# Reshaping a nanobody against a carrier domain-containing protein

The target, a carrier domain-containing protein or one domain of it: MGLDTVELVICIEKEFAIHIADQDAAQIFTVGQLCAYIELCQFTAHGFAVASQDSIYRRVVQILVGEFGIPAKKINRSARFIDDLGLD

The starting nanobody (VHH): QVQLQESGGGLVQPGGSLRLSCTASESISLIYNMGWYRQISGKERELVARIITRDDKIDYSDSVKGRFTITRDNTKNTVYLQMNSLKRGDTAVYYCNARAILGDDASNIWGQGTQVTVSS

This is the structural model for those sequences.
């Protein structure tokens, strides 16, 4: 896992007030998978899936665009962080 | 396609034991929690036991504490439910459940169910 992906995990943990275990982070390769993980974490922590999939997705996209400079047009649920979005 | 493969149900006398197993398909990329629910005839499906894979925290329903034990194997893809001191009130269809990532989506995945019957 490169510096960009470690920094992404930190940004996500802060934004959503969650913890992403290293072993789980190593198995999350796409934007959609990250959003799914966040949804599962929030359900476990709160007993309900409060944030919609669209809300989680928009916030993840905002981080990718704002913190990492990734063009919004490259981002979709199947986009791979390394291979498609160029994170290291 | 079968996402969760269950086995181990059957008929047993009161006081007996059974062991259920459930194996998650490799197509499931990440399992967040995995466990067992049951549906007693005429009632709603209820939690029996669950493991949260991140920290191995285990939740048991009060009705099974001390009698049932859930374990997870080294691969994290299989869970077992050891059911000891079975009572007639434990008769139900037992369903494996996983909350997981399938493809790019969060999924609430259920097995087909296995009948456990406690009868003399």
């Amino acid at each position: 896992m490169g510096l960009d992906t470690v920094e992404l995990v930190i940004c996500i943990e802060k934004e959503f007030a969650i913890h992403i275990a290293d072993q789980d982070a190593a198995q999350i390769f796409t934007v959609g998978q990250l959003c799914a993980y966040i949804e599962l974490c929030q359900f476990t922590a709160h007993g309900f899936a409060v944030a919609s999939q669209d809300s989680i997705y928009r916030r993840v996209v905002q981080i990718l665009v704002g913190e990492f400079g990734i063009p919004a047009k490259k981002i979709n649920r199947s986009a791979r962080f390394i291979d498609d979005l160029g994170l290291d | 396609q079968v996402q969760l493969q269950e086995s181990g149900g059957g008929l047993v006398q009161p006081g007996g034991s059974l062991r259920l197993s459930c194996t998650a398909s490799e197509s499931i990329s990440l399992i967040y929690n995995m466990g067992w629910y049951r549906q007693i005839s005429g009632k709603e499906r209820e939690l029996v036991a669950r493991i949260i894979t991140r920290d191995d925290k285990i939740d048991y329903s009060d009705s099974v504490k001390g009698r049932f034990t859930i374990t997870r194997d080294n691969t994290k893809n299989t869970v077992y439910l050891q059911m000891n001191s079975l009572k007639r009130g434990d008769t139900a269809v037992y369903y494996c459940n996983a909350r997981a990532i399938l493809g790019d989506d969060a999924s609430n995945i259920w097995g087909q169910g296995t009948q456990v019957t406690v009868s003399s």

The site is mostly helical, centred on target Gln33, Ala36, Tyr37, Leu40 and Thr44, with Thr30 and Arg77 in nearby loops. The nanobody initially meets it through its CDR1 and CDR3 loops. Numbering is sequential along each chain, not by an antibody scheme.

All structures and binding changes here are computed, and none is measured in the laboratory. Each candidate makes one or more swaps in the binder and is compared with the baseline, the best design so far.

## 1. Position 105

The first candidate changes aspartate 105 to tyrosine in CDR3. The aspartate forms a salt bridge with target Arg77.

Predicted affinity rises sharply, and this becomes the baseline. Tyr105 rests against the same arginine, so the salt bridge is dispensable. A longer side chain may suit this spot better than the short aspartate, though the contacts alone do not explain so large a gain.

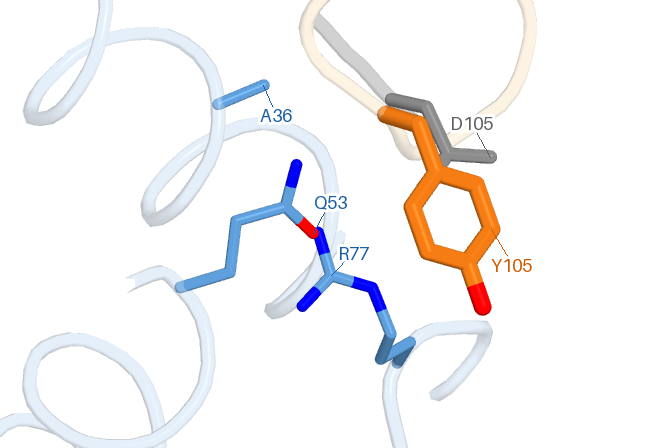
Aspartate 105 to tyrosine near target Ala36, Gln53 and Arg77, with the old side chain gray, the new one orange and target residues blue. The close-ups each come from a single predicted structure, whose polar contacts are dashed; the text goes by what most predictions agree on, which may be fewer bonds.

## 2. Positions 101 and 104

This candidate changes isoleucine 101 to threonine and aspartate 104 to tryptophan, both in CDR3. Ile101 lies against target Gln33, Ala36 and Tyr37. Asp104 hydrogen-bonds to target Thr30, makes a backbone hydrogen bond with Arg77, and touches Gly32 and Arg77.

It is predicted to bind much worse, with no reliable placement on the target. Threonine makes a hydrophobic contact more polar, while tryptophan crowds a small polar site; either could be responsible.

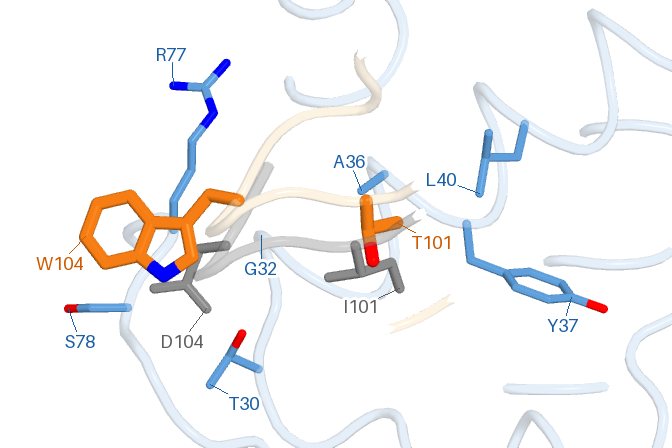
Isoleucine 101 to threonine and aspartate 104 to tryptophan, with target Thr30, Ala36, Tyr37 and Arg77.

## 3. Positions 53 and 54

In CDR2, the swaps are threonine 53 to methionine and arginine 54 to serine. Thr53 has no consistent contact, while Arg54 hydrogen-bonds to the backbone of target His19.

The candidate is predicted to bind better, and both swaps join the baseline. Met53 grazes target Gln23, and Ser54 lightly meets Ala21, Gln23 and Asp24. A small serine may let the loop settle more comfortably, but neither swap can be credited alone.

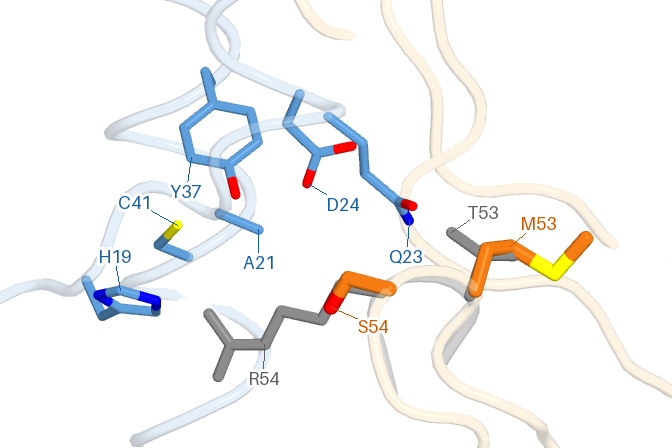
Threonine 53 to methionine and arginine 54 to serine, with target His19, Ala21, Gln23 and Asp24.

## 4. Positions 101 and 104

Here the swaps are isoleucine 101 to valine and aspartate 104 to asparagine. Ile101 covers target Gln33, Ala36 and Tyr37, while Asp104 links target Thr30, Gly32 and Arg77.

Predicted affinity falls. Val101, one carbon smaller, no longer reaches target Tyr37. Asn104 keeps the Thr30 hydrogen bond and Gly32 contact but releases Arg77. Either loss might account for the decline.

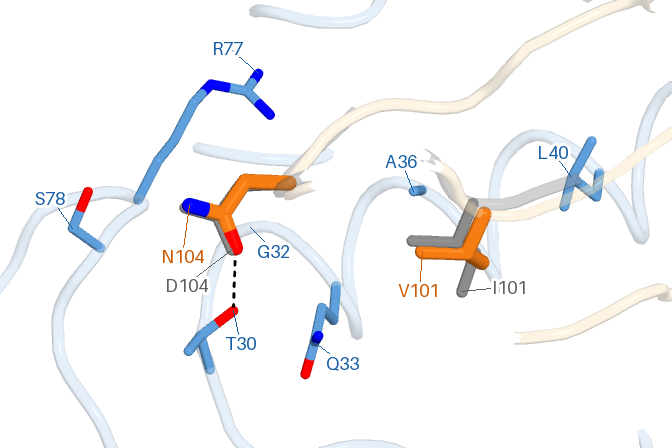
Isoleucine 101 to valine and aspartate 104 to asparagine, with target Thr30, Gln33, Ala36 and Arg77.

## 5. Positions 32 and 101

Next come tyrosine 32 to valine in CDR1 and isoleucine 101 to valine. Tyr32 spans target Tyr37, Leu40, Cys41 and Thr44, adjoining the patch under Ile101.

This pair is predicted to bind worse. Val32 gives up target Cys41 and Thr44, although Val101 keeps the isoleucine's partners and binder Leu30 gains target Ile28. The smaller side chains probably cover the helix less completely.

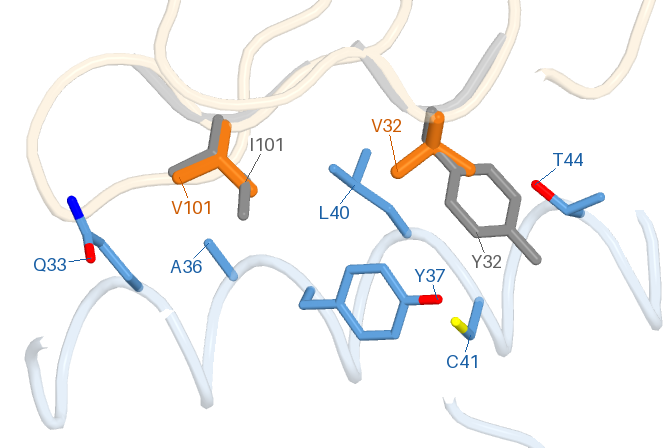
Tyrosine 32 to valine and isoleucine 101 to valine, with target Ala36, Tyr37, Leu40, Cys41 and Thr44.

## 6. Positions 101 and 105

This candidate changes isoleucine 101 to arginine and tyrosine 105 to arginine. The old residues lie against the target's central helix and its Arg77, respectively.

Predicted affinity drops steeply, and no dependable complex emerges. Arg101 would bring charge onto a largely nonpolar patch, and Arg105 might repel target Arg77.

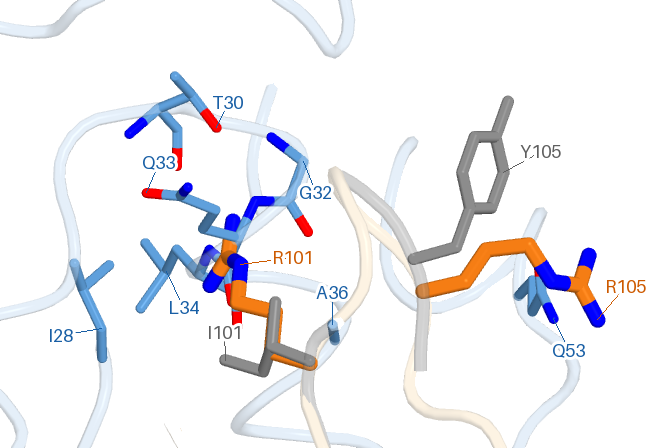
Isoleucine 101 to arginine and tyrosine 105 to arginine, laid onto the baseline pose near target Ile28, Gln33 and Ala36.

## 7. Positions 56 and 104

The swaps are aspartate 56 to glycine in CDR2 and aspartate 104 to asparagine. Asp56 makes no lasting contact, whereas Asp104 engages target Thr30, Gly32 and Arg77.

Predicted affinity is essentially unchanged, so the baseline stays. Gly56 remains uninvolved. Asn104 keeps target Thr30 and Gly32 and trades Arg77 for a hydrogen bond to Ser78. Position 104 apparently needs no negative charge, which casts suspicion on the valine in candidate 4.

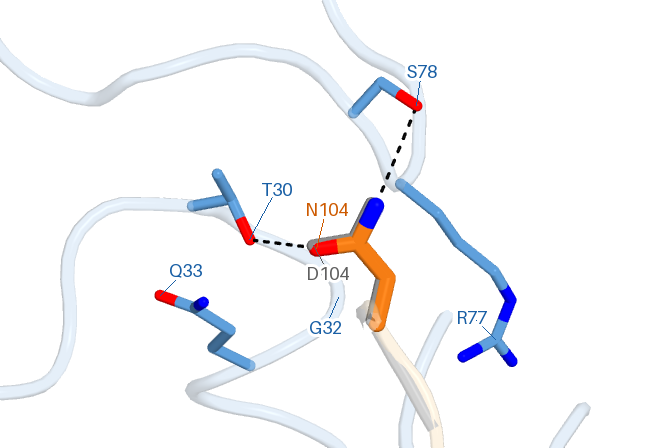
Aspartate 104 to asparagine, with target Thr30, Gly32, Arg77 and Ser78.

## 8. Positions 29 and 30

In CDR1, the candidate changes serine 29 to histidine and leucine 30 to lysine. Ser29 brushes target Gln27 and Gln33, and Leu30 sits against target Asp24 and Tyr37.

It is predicted to bind far worse, and its position on the target is uncertain. Lysine could in principle pair with Asp24, but may be a poor substitute for leucine against the aromatic ring. The bulkier histidine may also interfere.

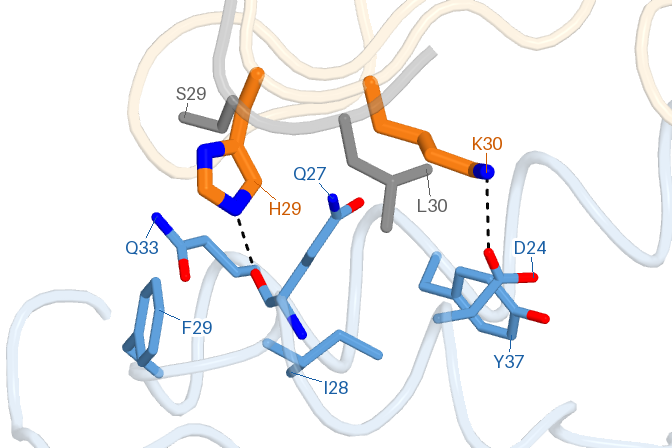
Serine 29 to histidine and leucine 30 to lysine, with target Asp24, Gln27, Gln33 and Tyr37.

## 9. Positions 32 and 106

This candidate combines tyrosine 32 to methionine with alanine 106 to valine in CDR3. Tyr32 covers target Tyr37, Leu40, Cys41 and Thr44; Ala106 nestles against target Ala36, Glu39 and Leu40.

Predicted affinity falls heavily, leaving no trustworthy binding arrangement. Both replacements are hydrophobic, so shape is a plausible cause: methionine lacks the flat ring, and valine may overfill the alanine's space.

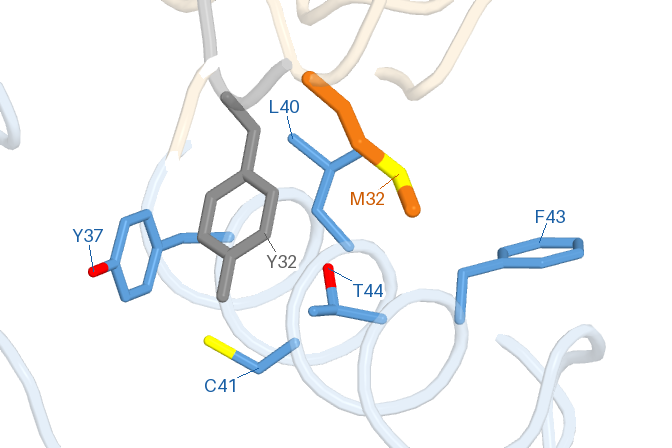
Tyrosine 32 to methionine, with target Tyr37, Leu40, Cys41 and Thr44.

## 10. Positions 101 and 104

Now the swaps are isoleucine 101 to tyrosine and aspartate 104 to leucine. Ile101 contacts target Gln33, Ala36 and Tyr37, and Asp104 hydrogen-bonds with target Thr30 and Arg77.

The candidate is predicted to bind much worse and cannot be placed with confidence. Leucine's side chain cannot hydrogen-bond, and tyrosine may be too large for position 101. Their separate effects are unknown.

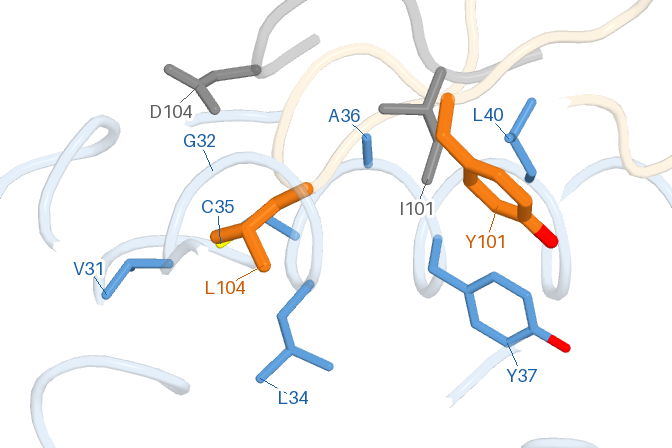
Isoleucine 101 to tyrosine and aspartate 104 to leucine, laid onto the baseline pose near target Gly32, Ala36, Tyr37 and Leu40.

## 11. Positions 33 and 105

This candidate changes asparagine 33 to glycine in CDR1 and tyrosine 105 to isoleucine. Asn33 just reaches target Thr44, and Tyr105 leans on target Arg77.

A large fall in predicted affinity follows. Gly33 loses touch with the target, and Ile105 only skims target Ala36. Binder Ile101 also exchanges target Gln33 for Leu40. Glycine may loosen CDR1, or branched isoleucine may disturb CDR3.

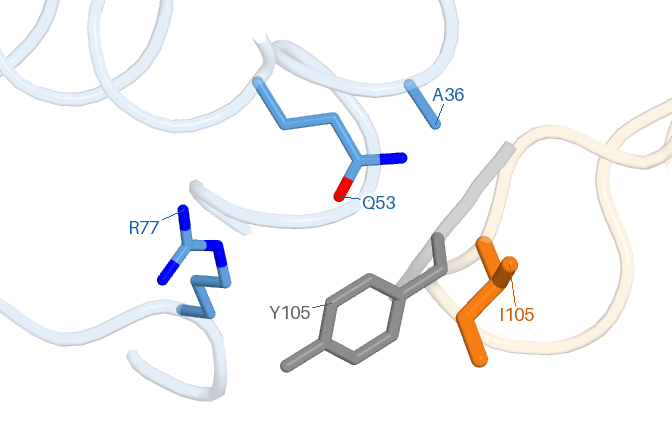
Tyrosine 105 to isoleucine, with target Ala36, Gln53 and Arg77.

## 12. Positions 52 and 101

The swaps are isoleucine 52 to glutamine in CDR2 and isoleucine 101 to valine. Ile52 rests on target Thr44, and Ile101 on target Gln33, Ala36 and Tyr37.

The result is predicted to bind worse. Gln52 retains only a faint contact with Thr44, and Val101 loses Tyr37. Both swaps thin the hydrophobic packing, which probably explains the fall.

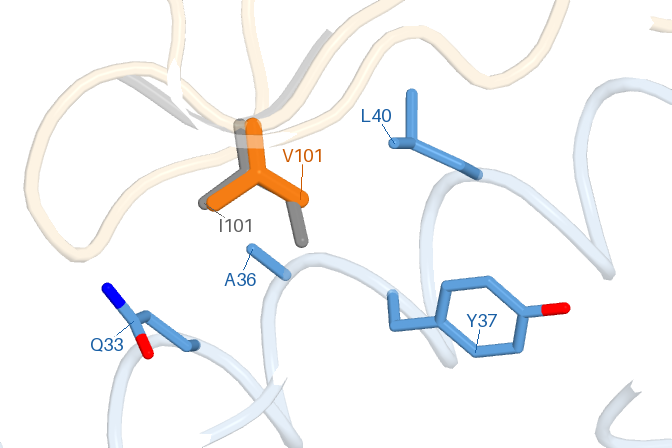
Isoleucine 101 to valine, with target Gln33, Ala36, Tyr37 and Leu40.

## 13. Positions 33 and 104

This candidate pairs asparagine 33 to threonine with aspartate 104 to asparagine. Asn33 lightly meets target Thr44, while Asp104 engages target Thr30, Gly32 and Arg77.

Predicted affinity rises, and both swaps enter the baseline. Thr33 still only grazes Thr44. Asn104 hydrogen-bonds to target Thr30 and Ser78, touches Gly32 and preserves the backbone hydrogen bond with Arg77. This fuller network may help, but candidate 7 gains nothing with the same asparagine, so Thr33 may contribute by supporting the loops.

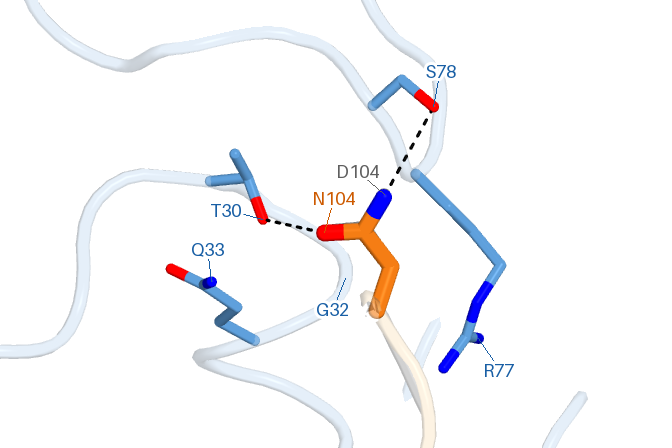
Aspartate 104 to asparagine, with target Thr30, Gly32, Arg77 and Ser78.

## 14. Positions 30 and 100

Here the swaps are leucine 30 to isoleucine and alanine 100 to glycine in CDR3. Leu30 contacts target Asp24 and Tyr37, and Ala100 brushes target Leu40.

The candidate is predicted to bind far worse. The nanobody shifts, and neither new residue holds a contact. Binder Ser54 loses a backbone hydrogen bond with target Gln23, and binder Arg99 leaves target Phe43. Altered branching or a more flexible CDR3 could unseat the interface.

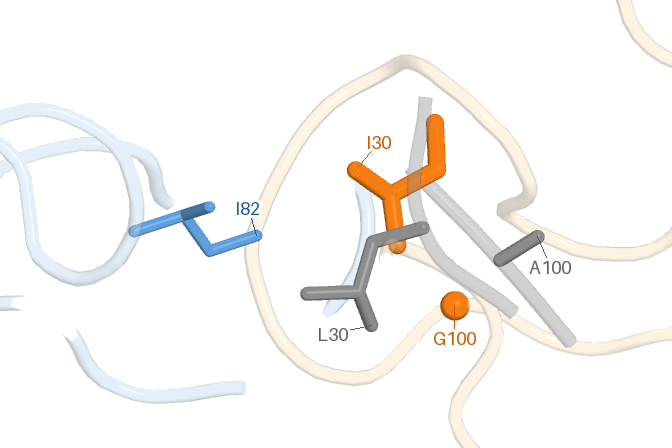
Leucine 30 to isoleucine and alanine 100 to glycine near target Ile82, with the old binder laid onto the new pose.

## 15. Position 30

A single swap, leucine 30 to asparagine, replaces the side chain lying against target Asp24 and Tyr37.

Predicted affinity plunges, and no convincing placement remains. Asparagine resembles leucine in outline but is polar, so a hydrophobic contact with Tyr37 appears important. Candidate 14 hints that exact shape may matter too.

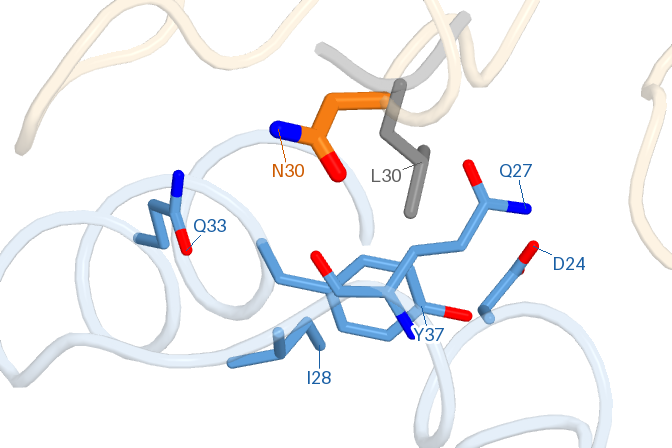
Leucine 30 to asparagine, laid onto the baseline pose near target Asp24, Ile28 and Tyr37.

## 16. Position 101

This candidate changes only isoleucine 101 to phenylalanine, at the contact with target Gln33, Ala36 and Tyr37.

It is predicted to bind worse. Phe101 keeps those partners and adds target Ile28 and Leu40, but binder Asn104 loses its hydrogen bond to target Ser78. The ring may displace the neighbouring part of CDR3, so wider contact need not mean a better fit.

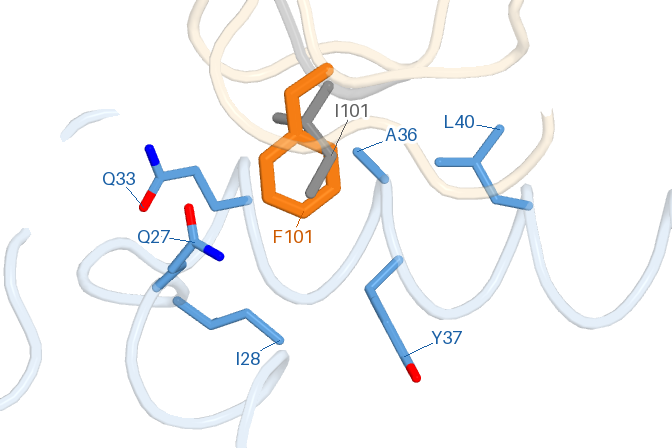
Isoleucine 101 to phenylalanine, with target Ile28, Gln33, Ala36, Tyr37 and Leu40.

## 17. Positions 100 and 101

The adjacent swaps are alanine 100 to glycine and isoleucine 101 to valine. Ala100 skims target Leu40, and Ile101 covers target Gln33, Ala36 and Tyr37.

Predicted affinity falls greatly, with no reliable complex. The drop exceeds those of earlier Val101 candidates, and Gly100 also appears in candidate 14, suggesting that alanine helps hold CDR3 in shape.

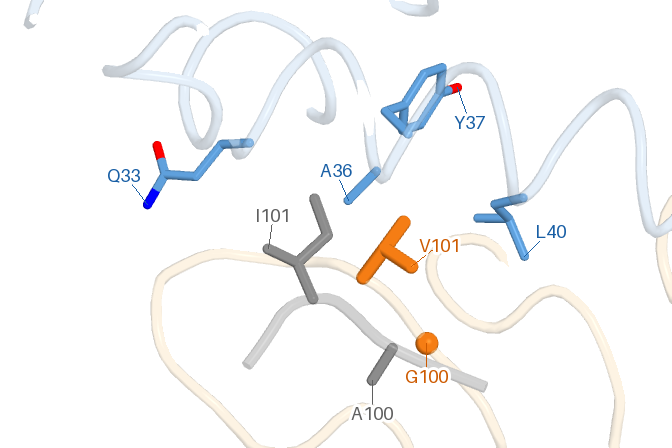
Alanine 100 to glycine and isoleucine 101 to valine, with target Gln33, Ala36, Tyr37 and Leu40.

## 18. Positions 31 and 101

This candidate changes isoleucine 31 to proline in CDR1 and isoleucine 101 to valine. Ile31 has no persistent target contact, while Ile101 sits on the central helix.

It is predicted to bind much worse, and its placement is unresolved. Proline restricts the backbone and could misalign binder Leu30 and Tyr32 on either side, compounding any cost of the valine.

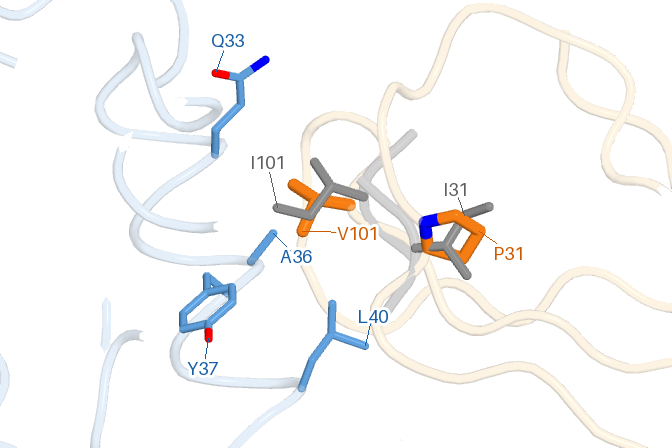
Isoleucine 31 to proline and isoleucine 101 to valine, laid onto the baseline pose near target Gln33, Ala36 and Tyr37.

## 19. Position 105

The swap is tyrosine 105 to glutamate, replacing the ring that rests on target Arg77.

Predicted affinity holds roughly level, and the baseline is retained. Glu105 forms no salt bridge and merely brushes target Ala36. Binder Gly103 gains a backbone hydrogen bond with target Gln33, while binder Asn104 loses its bond to Ser78. These changes may offset each other; an aromatic ring is evidently not essential here.

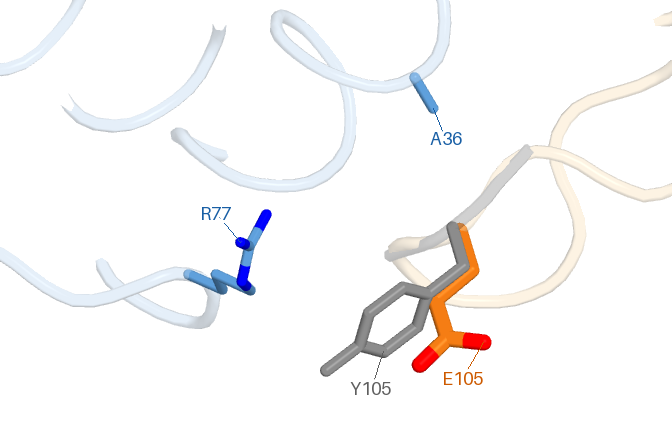
Tyrosine 105 to glutamate, with target Ala36 and Arg77.

## The resulting design

Candidate 13 is the best overall. It carries Thr33, Met53, Ser54, Asn104 and Tyr105, has a confidently modelled interface, and is predicted to bind far better than the starting nanobody.

Its sequence: QVQLQESGGGLVQPGGSLRLSCTASESISLIYTMGWYRQISGKERELVARIIMSDDKIDYSDSVKGRFTITRDNTKNTVYLQMNSLKRGDTAVYYCNARAILGNYASNIWGQGTQVTVSS

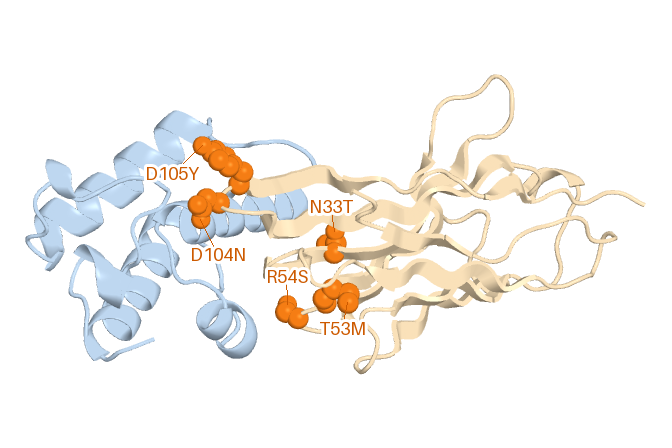
The whole final complex, with the target pale blue, the binder pale orange and side chains that differ from the start as orange spheres.

## What this target wants

The predictions favor closely fitted hydrophobic side chains over the target helix bearing Ala36, Tyr37 and Leu40. That means leucine at binder position 30, isoleucine at 101, a broad tyrosine at 32 and a small alanine at 106. Binder Ile52 and Arg99 extend the interface to target Thr44 and Phe43. The evidence is most direct for positions 30 and 101, where swaps are tested alone.

Beside the target's loops, they favor a compact polar residue at binder position 104, able to hydrogen-bond with Thr30 and, as asparagine, Ser78. At 105, tyrosine clearly outperforms aspartate, and glutamate does about as well as tyrosine. Binder Met53 with Ser54, and Thr33 with Asn104, are supported as pairs.

The predictions argue against a polar residue at binder position 30 and against resizing Ile101. Less certainly, since these come from combined swaps, they disfavor large nonpolar residues at 104, arginine at 101 or 105, glycine at 33 or 100, and proline at 31.